A phenylalanine is the most distinctive residue of this site on an ankyrin repeat domain-containing protein from Enterobacteriaceae. It sits in a helix, with an asparagine-rich loop just before it. The binder was an 86-residue minibinder. Every structure and outcome here was computed, and nothing was measured in a lab.

Target sequence: MISRENNKNNLFRVKSKNGVLRCLKAGMDINMCNSKGQTALFTCNVPEAIQAMIDADIDIHHLDNDGNNALFYAQNVETVELLVSGDAANLLI

Starting binder: MREVEVEVPNPSLKKQAELMIEAGVRLLERKYGEPVRASIRIVEDPSGSNIVVIVRDLETGEELEIEAIGGSLSDEELEERLRRAQ

Folding the sequences together gives this model.
Amino acid sequence: MISRENNKNNLFRVKSKNGVLRCLKAGMDINMCNSKGQTALFTCNVPEAIQAMIDADIDIHHLDNDGNNALFYAQNVETVELLVSGDAANLLI
Amino acid sequence: MREVEVEVPNPSLKKQAELMIEAGVRLLERKYGEPVRASIRIVEDPSGSNIVVIVRDLETGEELEIEAIGGSLSDEELEERLRRAQ
């Protein structure tokens, strides 16, 4: 029986890099989706947590149930910057 | 040069375009370690809410292409994009 370690290790509520790392060590799938088909990349507003997700190879190109990517929902320049650098800048080598 | 006002044909996408432009400029400036002169090109998908911002470094010619994908496409447009992607 798979134990539900609810509430304390929740990728959709991380507020730090260490929060992301704890969720991964607990065996969570970095690409797990909420009921809207969104990964944690869609909802996170903490830059160091976003970077940690990108470093863990979260699917930046994932489309939610509305067909939108995470960049579509970004609300500040820093988030857009992280999403672009995790996708395009690494490929310029 | 902190804030750039940009005219976007679809005003509901204006804020997103401004964020994408500023992010692209910041990335180029960080890469080269100095202020960058850049040209901006904005392409809106007439059938949906997709917007592509292309930021070109005028000194190096490097282009960053940033795409915010909105799912408001018609079934016909989605089929065309899938066909072209193949």

The binder's first helix lay along the target's Leu71, Gln75 to Val77, Val80, Glu81 and Val84. Its third strand and the following loop made backbone hydrogen bonds to the target's Asn68 and Asn69, and its Ala68 touched that phenylalanine, Phe72. All mutations were made in the binder, each candidate starting from the best so far, the working design.

## Candidate 1

Under L19M+R26Y+R30K, interaction with the target was predicted to be disfavoured. In the binder's first helix, Leu19 had rested on target Gln75, Asn76 and Val77, while Arg26 and Arg30 met target Glu81, the latter in a salt bridge. The variant could not be placed reliably; weaker positive charge around the glutamate is one possible reason.

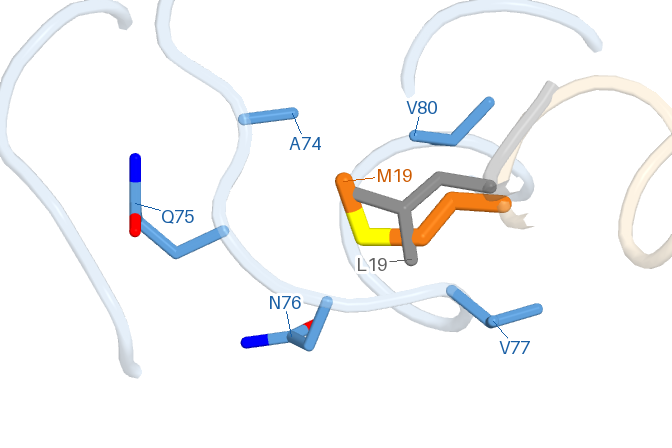
L19M near target Gln75, Asn76 and Val77, with the old side chain gray, the new one orange and target residues blue. Only one of the repeated predictions is pictured each time, with dashes for its possible hydrogen bonds; the text goes by what most predictions agree on, which may be fewer bonds.

## Candidate 2

L19S+M20W+L27N gave a large loss of predicted affinity. Met20 had covered target Leu71, and Leu27 had reached target Glu81 and Val84. No dependable pose emerged, but swapping two leucines for small polar residues and adding a bulky tryptophan plausibly spoiled the helix's hydrophobic face.

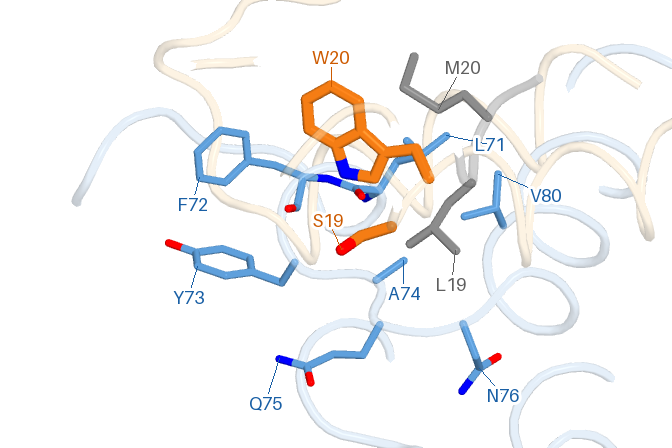
L19S+M20W overlaid on the earlier pose, near target Leu71, Gln75 and Asn76.

## Candidate 3

With Q16K+K31E+A68I, the binder was expected to bind less strongly. Gln16 had hydrogen-bonded to the backbone of target Leu71, whereas Lys31 had no lasting contact. The new pose was uncertain, though isoleucine may have been too large for the third-strand spot beside target Phe72.

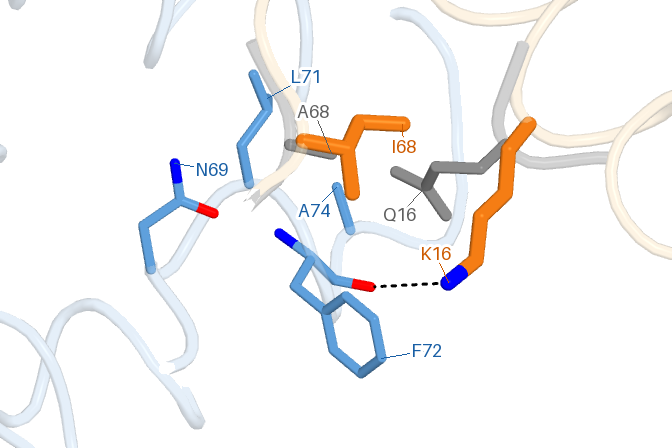
Q16K+A68I near target Leu71 and Phe72.

## Candidate 4

Binding was predicted to be strongly disfavoured under A68F+G71I+E77D, and the pose was unresolved. Glu77, in the second helix, had been outside the interface, but the backbone of loop residue Gly71 had bonded to target Asn68. Isoleucine may have distorted that loop, or phenylalanine crowded target Phe72.

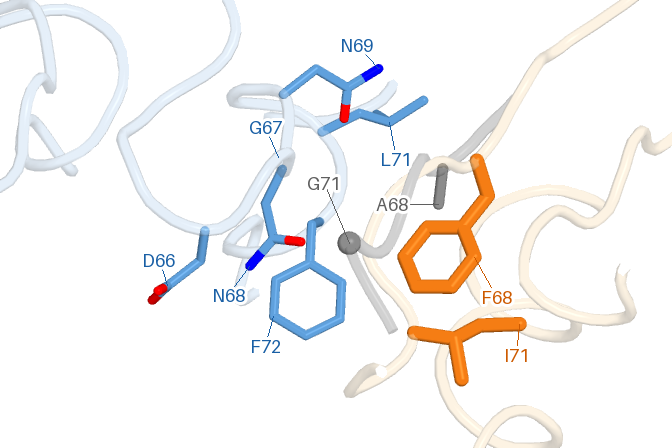
A68F+G71I near target Asn68, Asn69 and Phe72.

## Candidate 5

Predicted affinity fell sharply with M20I+E22T+A68D. The original residues had touched target Leu71, Val77 and Phe72, respectively. With no trustworthy pose, I can only suspect the cost of placing a carboxylate against an aromatic ring, or two beta-branched residues in a helix.

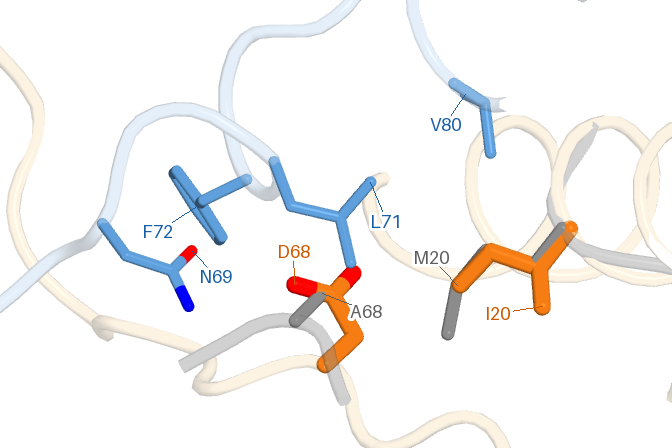
M20I+A68D near target Leu71 and Phe72.

## Candidate 6

Carrying S12F+L64I+L73Y, the binder was expected to bind much more strongly. None of these positions had made steady contact before. Now Phe12, in the first helix, packed against target Phe72, and the binder's loop residue Tyr73 lay against both Phe72 and Asn68, hydrogen-bonding to the latter. Ile64, on the third strand, only grazed target Val84 and Asn90.

Enclosing the target's ring with aromatics is the likeliest explanation, although no single mutation can take the credit. This became the working design.

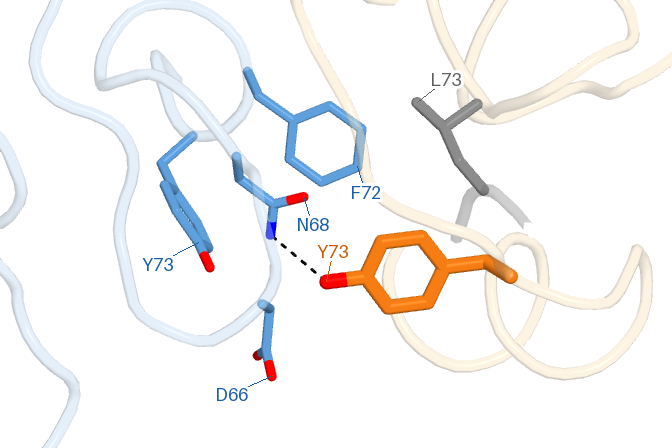
L73Y near target Asn68 and Phe72, with the old binder overlaid on the new pose.

## Candidate 7

Under S49P+Y73L, the computed interaction was disfavoured. Loop position 49 brushed target Phe72 as either serine or proline, but the binder's Leu73 lost the tyrosine's hold on target Asn68 and Phe72. Leucine has neither ring nor hydroxyl, which probably mattered, though the proline may have contributed.

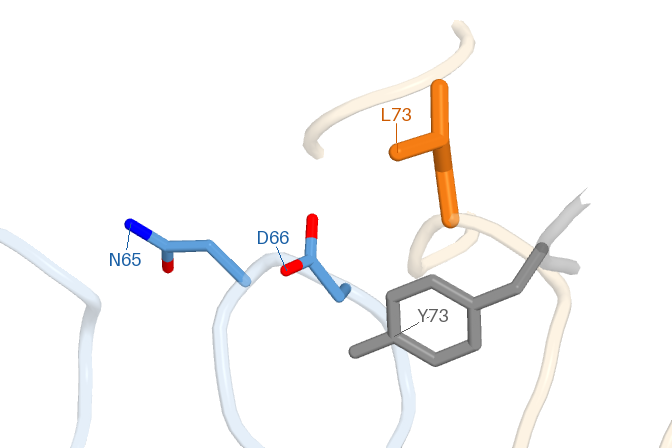
Y73L near target Asn65 and Asp66, with the old binder overlaid on the new pose.

## Candidate 8

Q16H+A23G+Y73K brought a large predicted loss of affinity. In the working design, Gln16 bonded to the backbone of target Leu71, Phe72 and Ala74; histidine kept only the Phe72 bond, while packing on that residue. Gly23 merely skimmed target Val80 and Glu81, where alanine had sat snugly, and Lys73 left target Asn68 and Phe72 for Asp66. The binder's Met20 also came off Leu71, and its Arg26 stopped packing on Glu81, suggesting a general loosening.

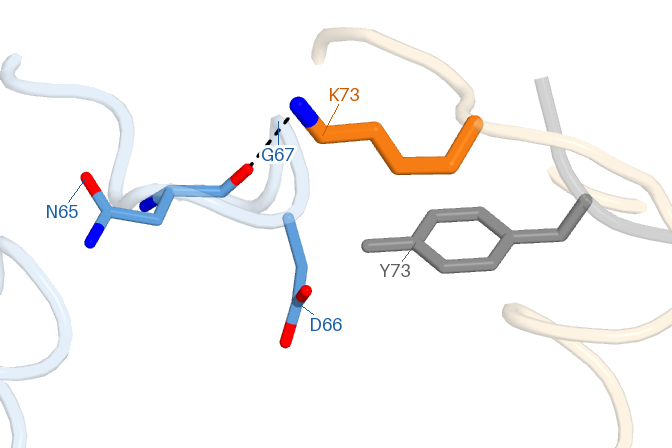
Y73K near target Asn65, Asp66 and Gly67, with the old binder overlaid on the new pose.

## Candidate 9

With V52S+R81L, the binder was modelled to bind more strongly. Position 52, on the second strand, stayed clear of the target, and position 81, in the second helix, packed on target Phe72 before and after. The contacts therefore do not explain the gain, though leucine may be a better hydrophobic partner for the ring than arginine. Both mutations were carried forward.

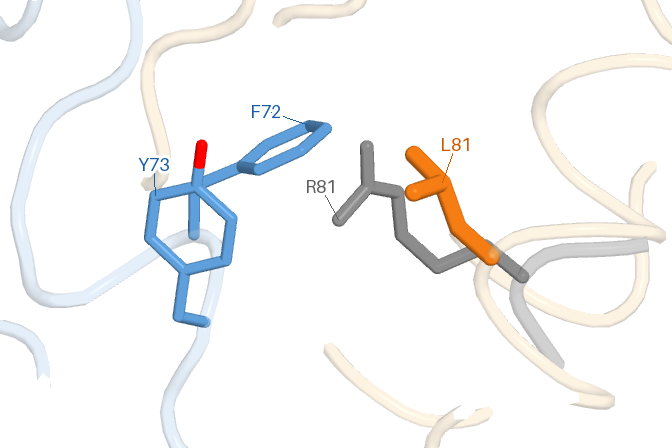
R81L near target Phe72 and Tyr73.

## Candidate 10

Interaction was predicted to be favoured under Q16R+G48S+A85L. Arg16 gave up the bond to target Leu71, kept those to the Phe72 and Ala74 backbone, and added packing on Phe72. In the second helix, Leu85 settled against target Tyr73 and Gln75, where alanine had only just reached Gln75. Loop residue Ser48 made no steady contact, but the binder's Ser49 and Ala68 gained packing on Phe72. Fuller burial of this patch probably helped, and all three mutations joined the working design.

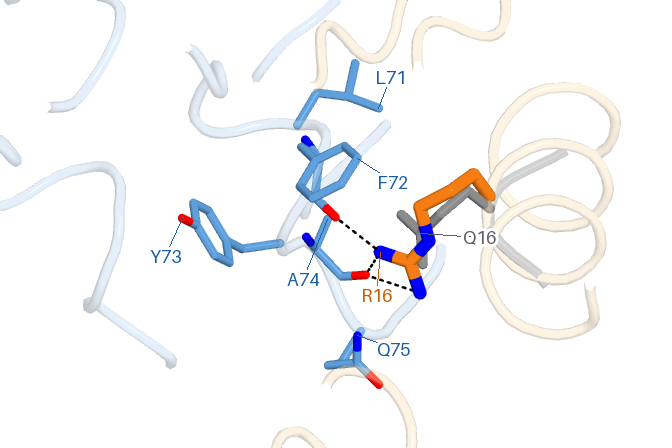
Q16R near target Leu71, Phe72 and Ala74.

## Candidate 11

L19E+A68T+L81A produced a steep drop in predicted affinity, with no reliable pose. Leu19 had covered target Gln75 to Val77, Ala68 had met target Leu71 and Phe72, and Leu81 had also packed on Phe72. Each swap added polarity or removed bulk, presumably weakening hydrophobic packing.

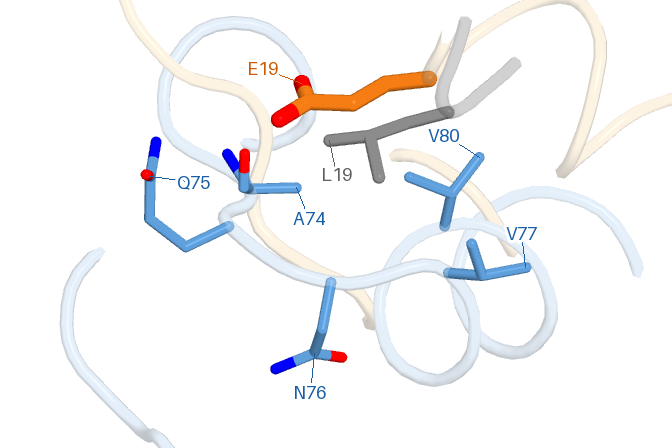
L19E overlaid on the earlier pose, near target Gln75, Asn76 and Val77.

## Candidate 12

Given F12S+I64L+Y73L, the binder was expected to bind far less strongly, and it could not be placed with confidence. This undid candidate 6, removing both aromatic partners of target Phe72 and the tyrosine's bond to target Asn68. The later gains apparently could not replace that set.

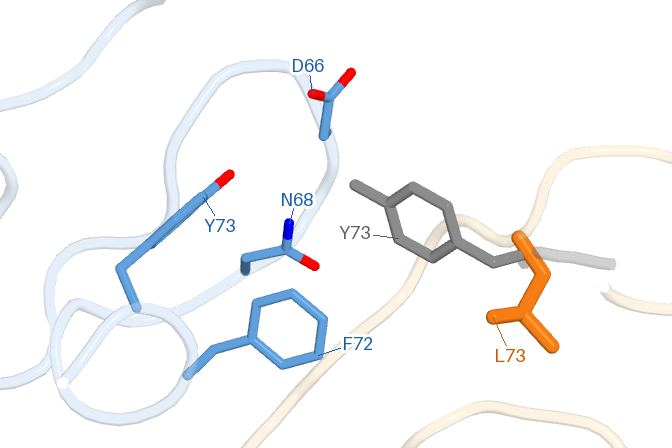
Y73L near target Asn68 and Phe72.

## Candidate 13

Under R16I+L19Y+E22N, predicted binding was heavily disfavoured. Isoleucine cannot make Arg16's side-chain bonds to the target backbone, tyrosine may have overfilled Leu19's place, and Glu22 had leaned on target Val77. The pose was too uncertain to separate these effects.

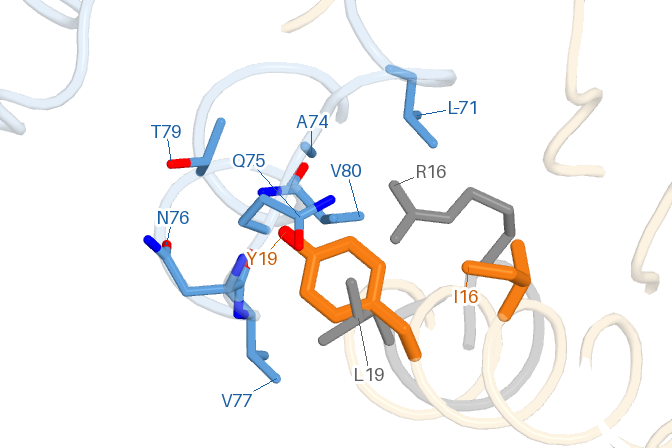
R16I+L19Y overlaid on the earlier pose, near target Ala74, Gln75 and Val77.

## Candidate 14

F12I+L19H+E67A meant a large loss in computed affinity and an unsettled pose. Glu67 had bonded to target Asn69 through its backbone, which alanine retains. My suspicion falls more on the lost Phe12 ring beside target Phe72, or on a polar histidine replacing Leu19.

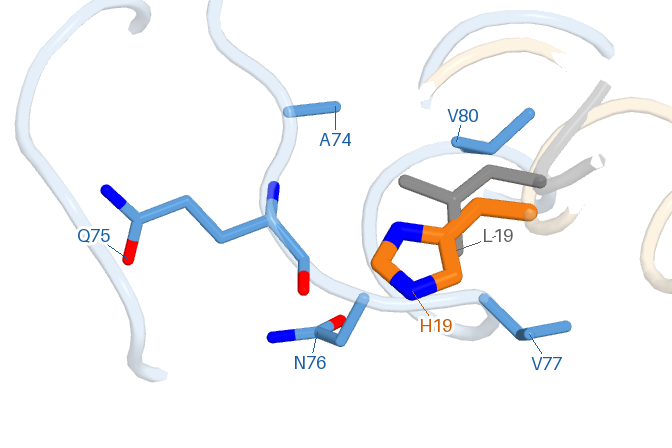
L19H near target Gln75, Asn76 and Val77.

## Candidate 15

With L78Y+Q86K, the binder was predicted to bind much less strongly. Leu78, in the second helix, had grazed target Phe72; tyrosine made no steady contact, nor did either residue at terminal position 86. Yet the binder's Arg16 lost its packing on Phe72, and its Tyr73 lost packing on target Asn68. The larger ring may have displaced its neighbours.

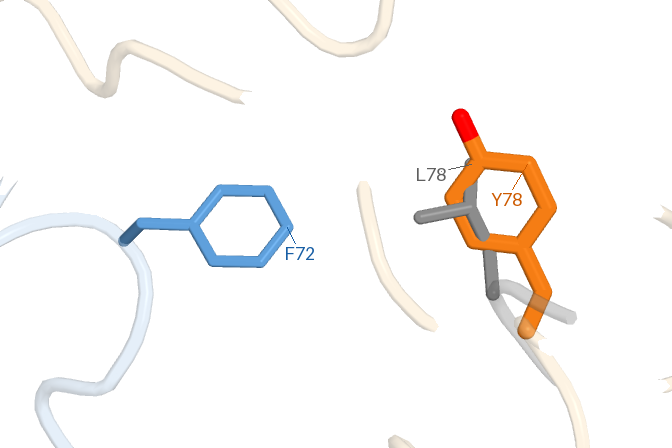
L78Y near target Phe72.

## Candidate 16

The modelled interaction was disfavoured under E22D+I66W+L81M. Asp22 and Met81 kept their predecessors' contacts with target Val77 and Phe72. On the third strand, however, Ile66 had spanned target Leu71 and Val84, and tryptophan reached only Val84. The binder's Leu19 and Leu27 picked up target Val80 and Ser85, respectively, apparently without making up the difference.

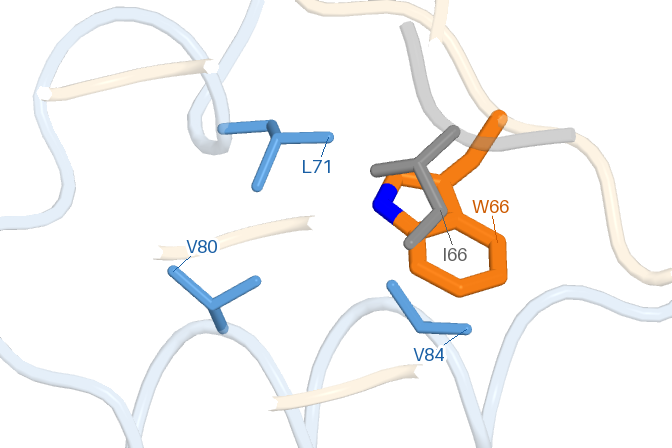
I66W near target Leu71, Val80 and Val84.

## Candidate 17

Predicted affinity dropped heavily with L19P+A68Q, and no credible pose remained. Proline probably disrupted the first helix where it met target Gln75 to Val77, while glutamine put a long polar side chain where alanine had fitted against target Leu71 and Phe72.

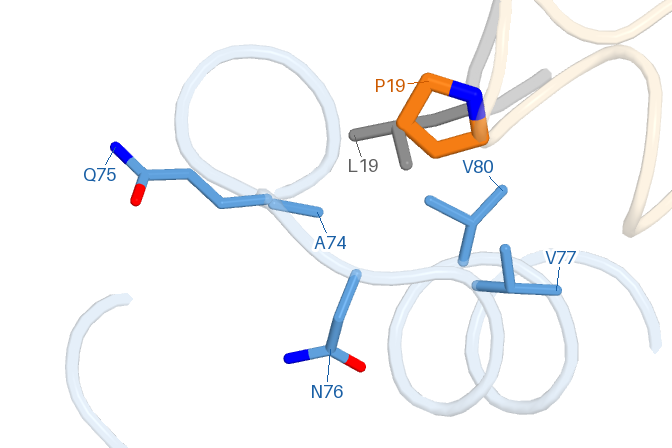
L19P near target Gln75, Asn76 and Val77.

## Candidate 18

Bearing R16Q+S39E+I69P, the binder was expected to bind far less strongly, without a well-defined pose. Gln16 had been tolerated earlier, and first-strand Ser39 had no steady target contact. Loop residue Ile69, though, had packed on target Leu63 and paired backbones with target Asn69. Proline lacks an amide hydrogen and may have broken that pairing.

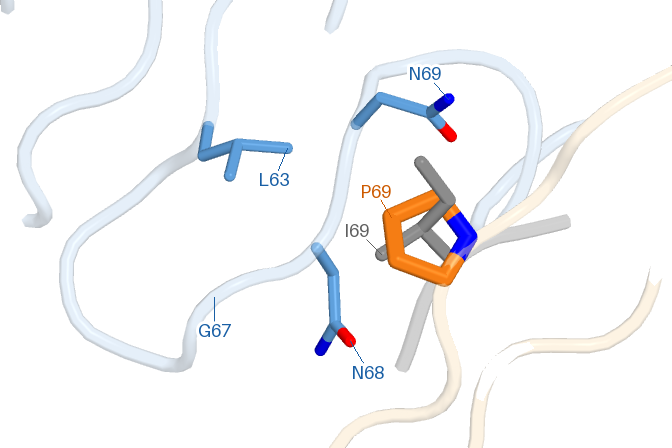
I69P near target Leu63 and Asn69.

## What the target wants

The best design overall was candidate 10, with a confidently modelled interface and far better predicted binding than the start. It carried S12F+Q16R+G48S+V52S+L64I+L73Y+R81L+A85L.

Final binder: MREVEVEVPNPFLKKRAELMIEAGVRLLERKYGEPVRASIRIVEDPSSSNISVIVRDLETGEEIEIEAIGGSYSDEELEELLRRLQ

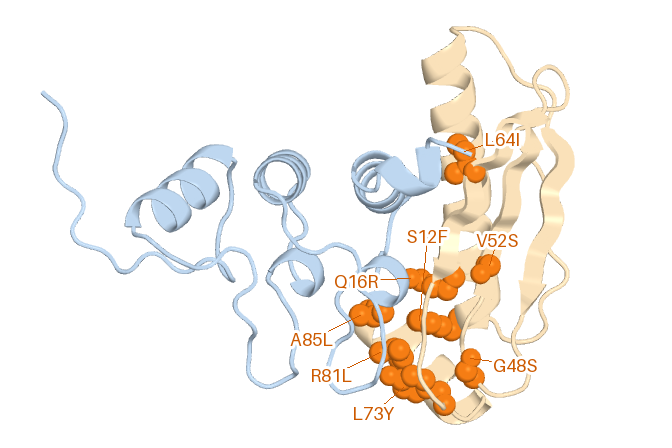
The final complex, with the target pale blue, the binder pale orange and side chains that differ from the start as orange spheres.

The predictions favoured surrounding target Phe72, with binder aromatics at 12 and 73, leucine at 81, and an arginine at 16 that also bonded to the target backbone. Tyrosine at 73 offered a hydrogen bond to target Asn68 as well, and leucine at 85 covered target Tyr73 and Gln75.

Elsewhere they favoured keeping the binder's hydrophobic Leu19, Met20, Leu27 and Ile66 along the target's surface from Leu71 to Val84, small alanines at 23 and 68, and arginines at 26 and 30 opposite target Glu81. The binder's backbone at 67, 69 and 71 needed to stay free to bond with target Asn68 and Asn69.

The changes to avoid were replacing Leu19, enlarging Ala68, removing the aromatics at 12 or 73, putting large rings at 66 or 78, and placing proline in the first helix or at 69. Mutations always came in groups, so each of these preferences remains an inference from the predictions.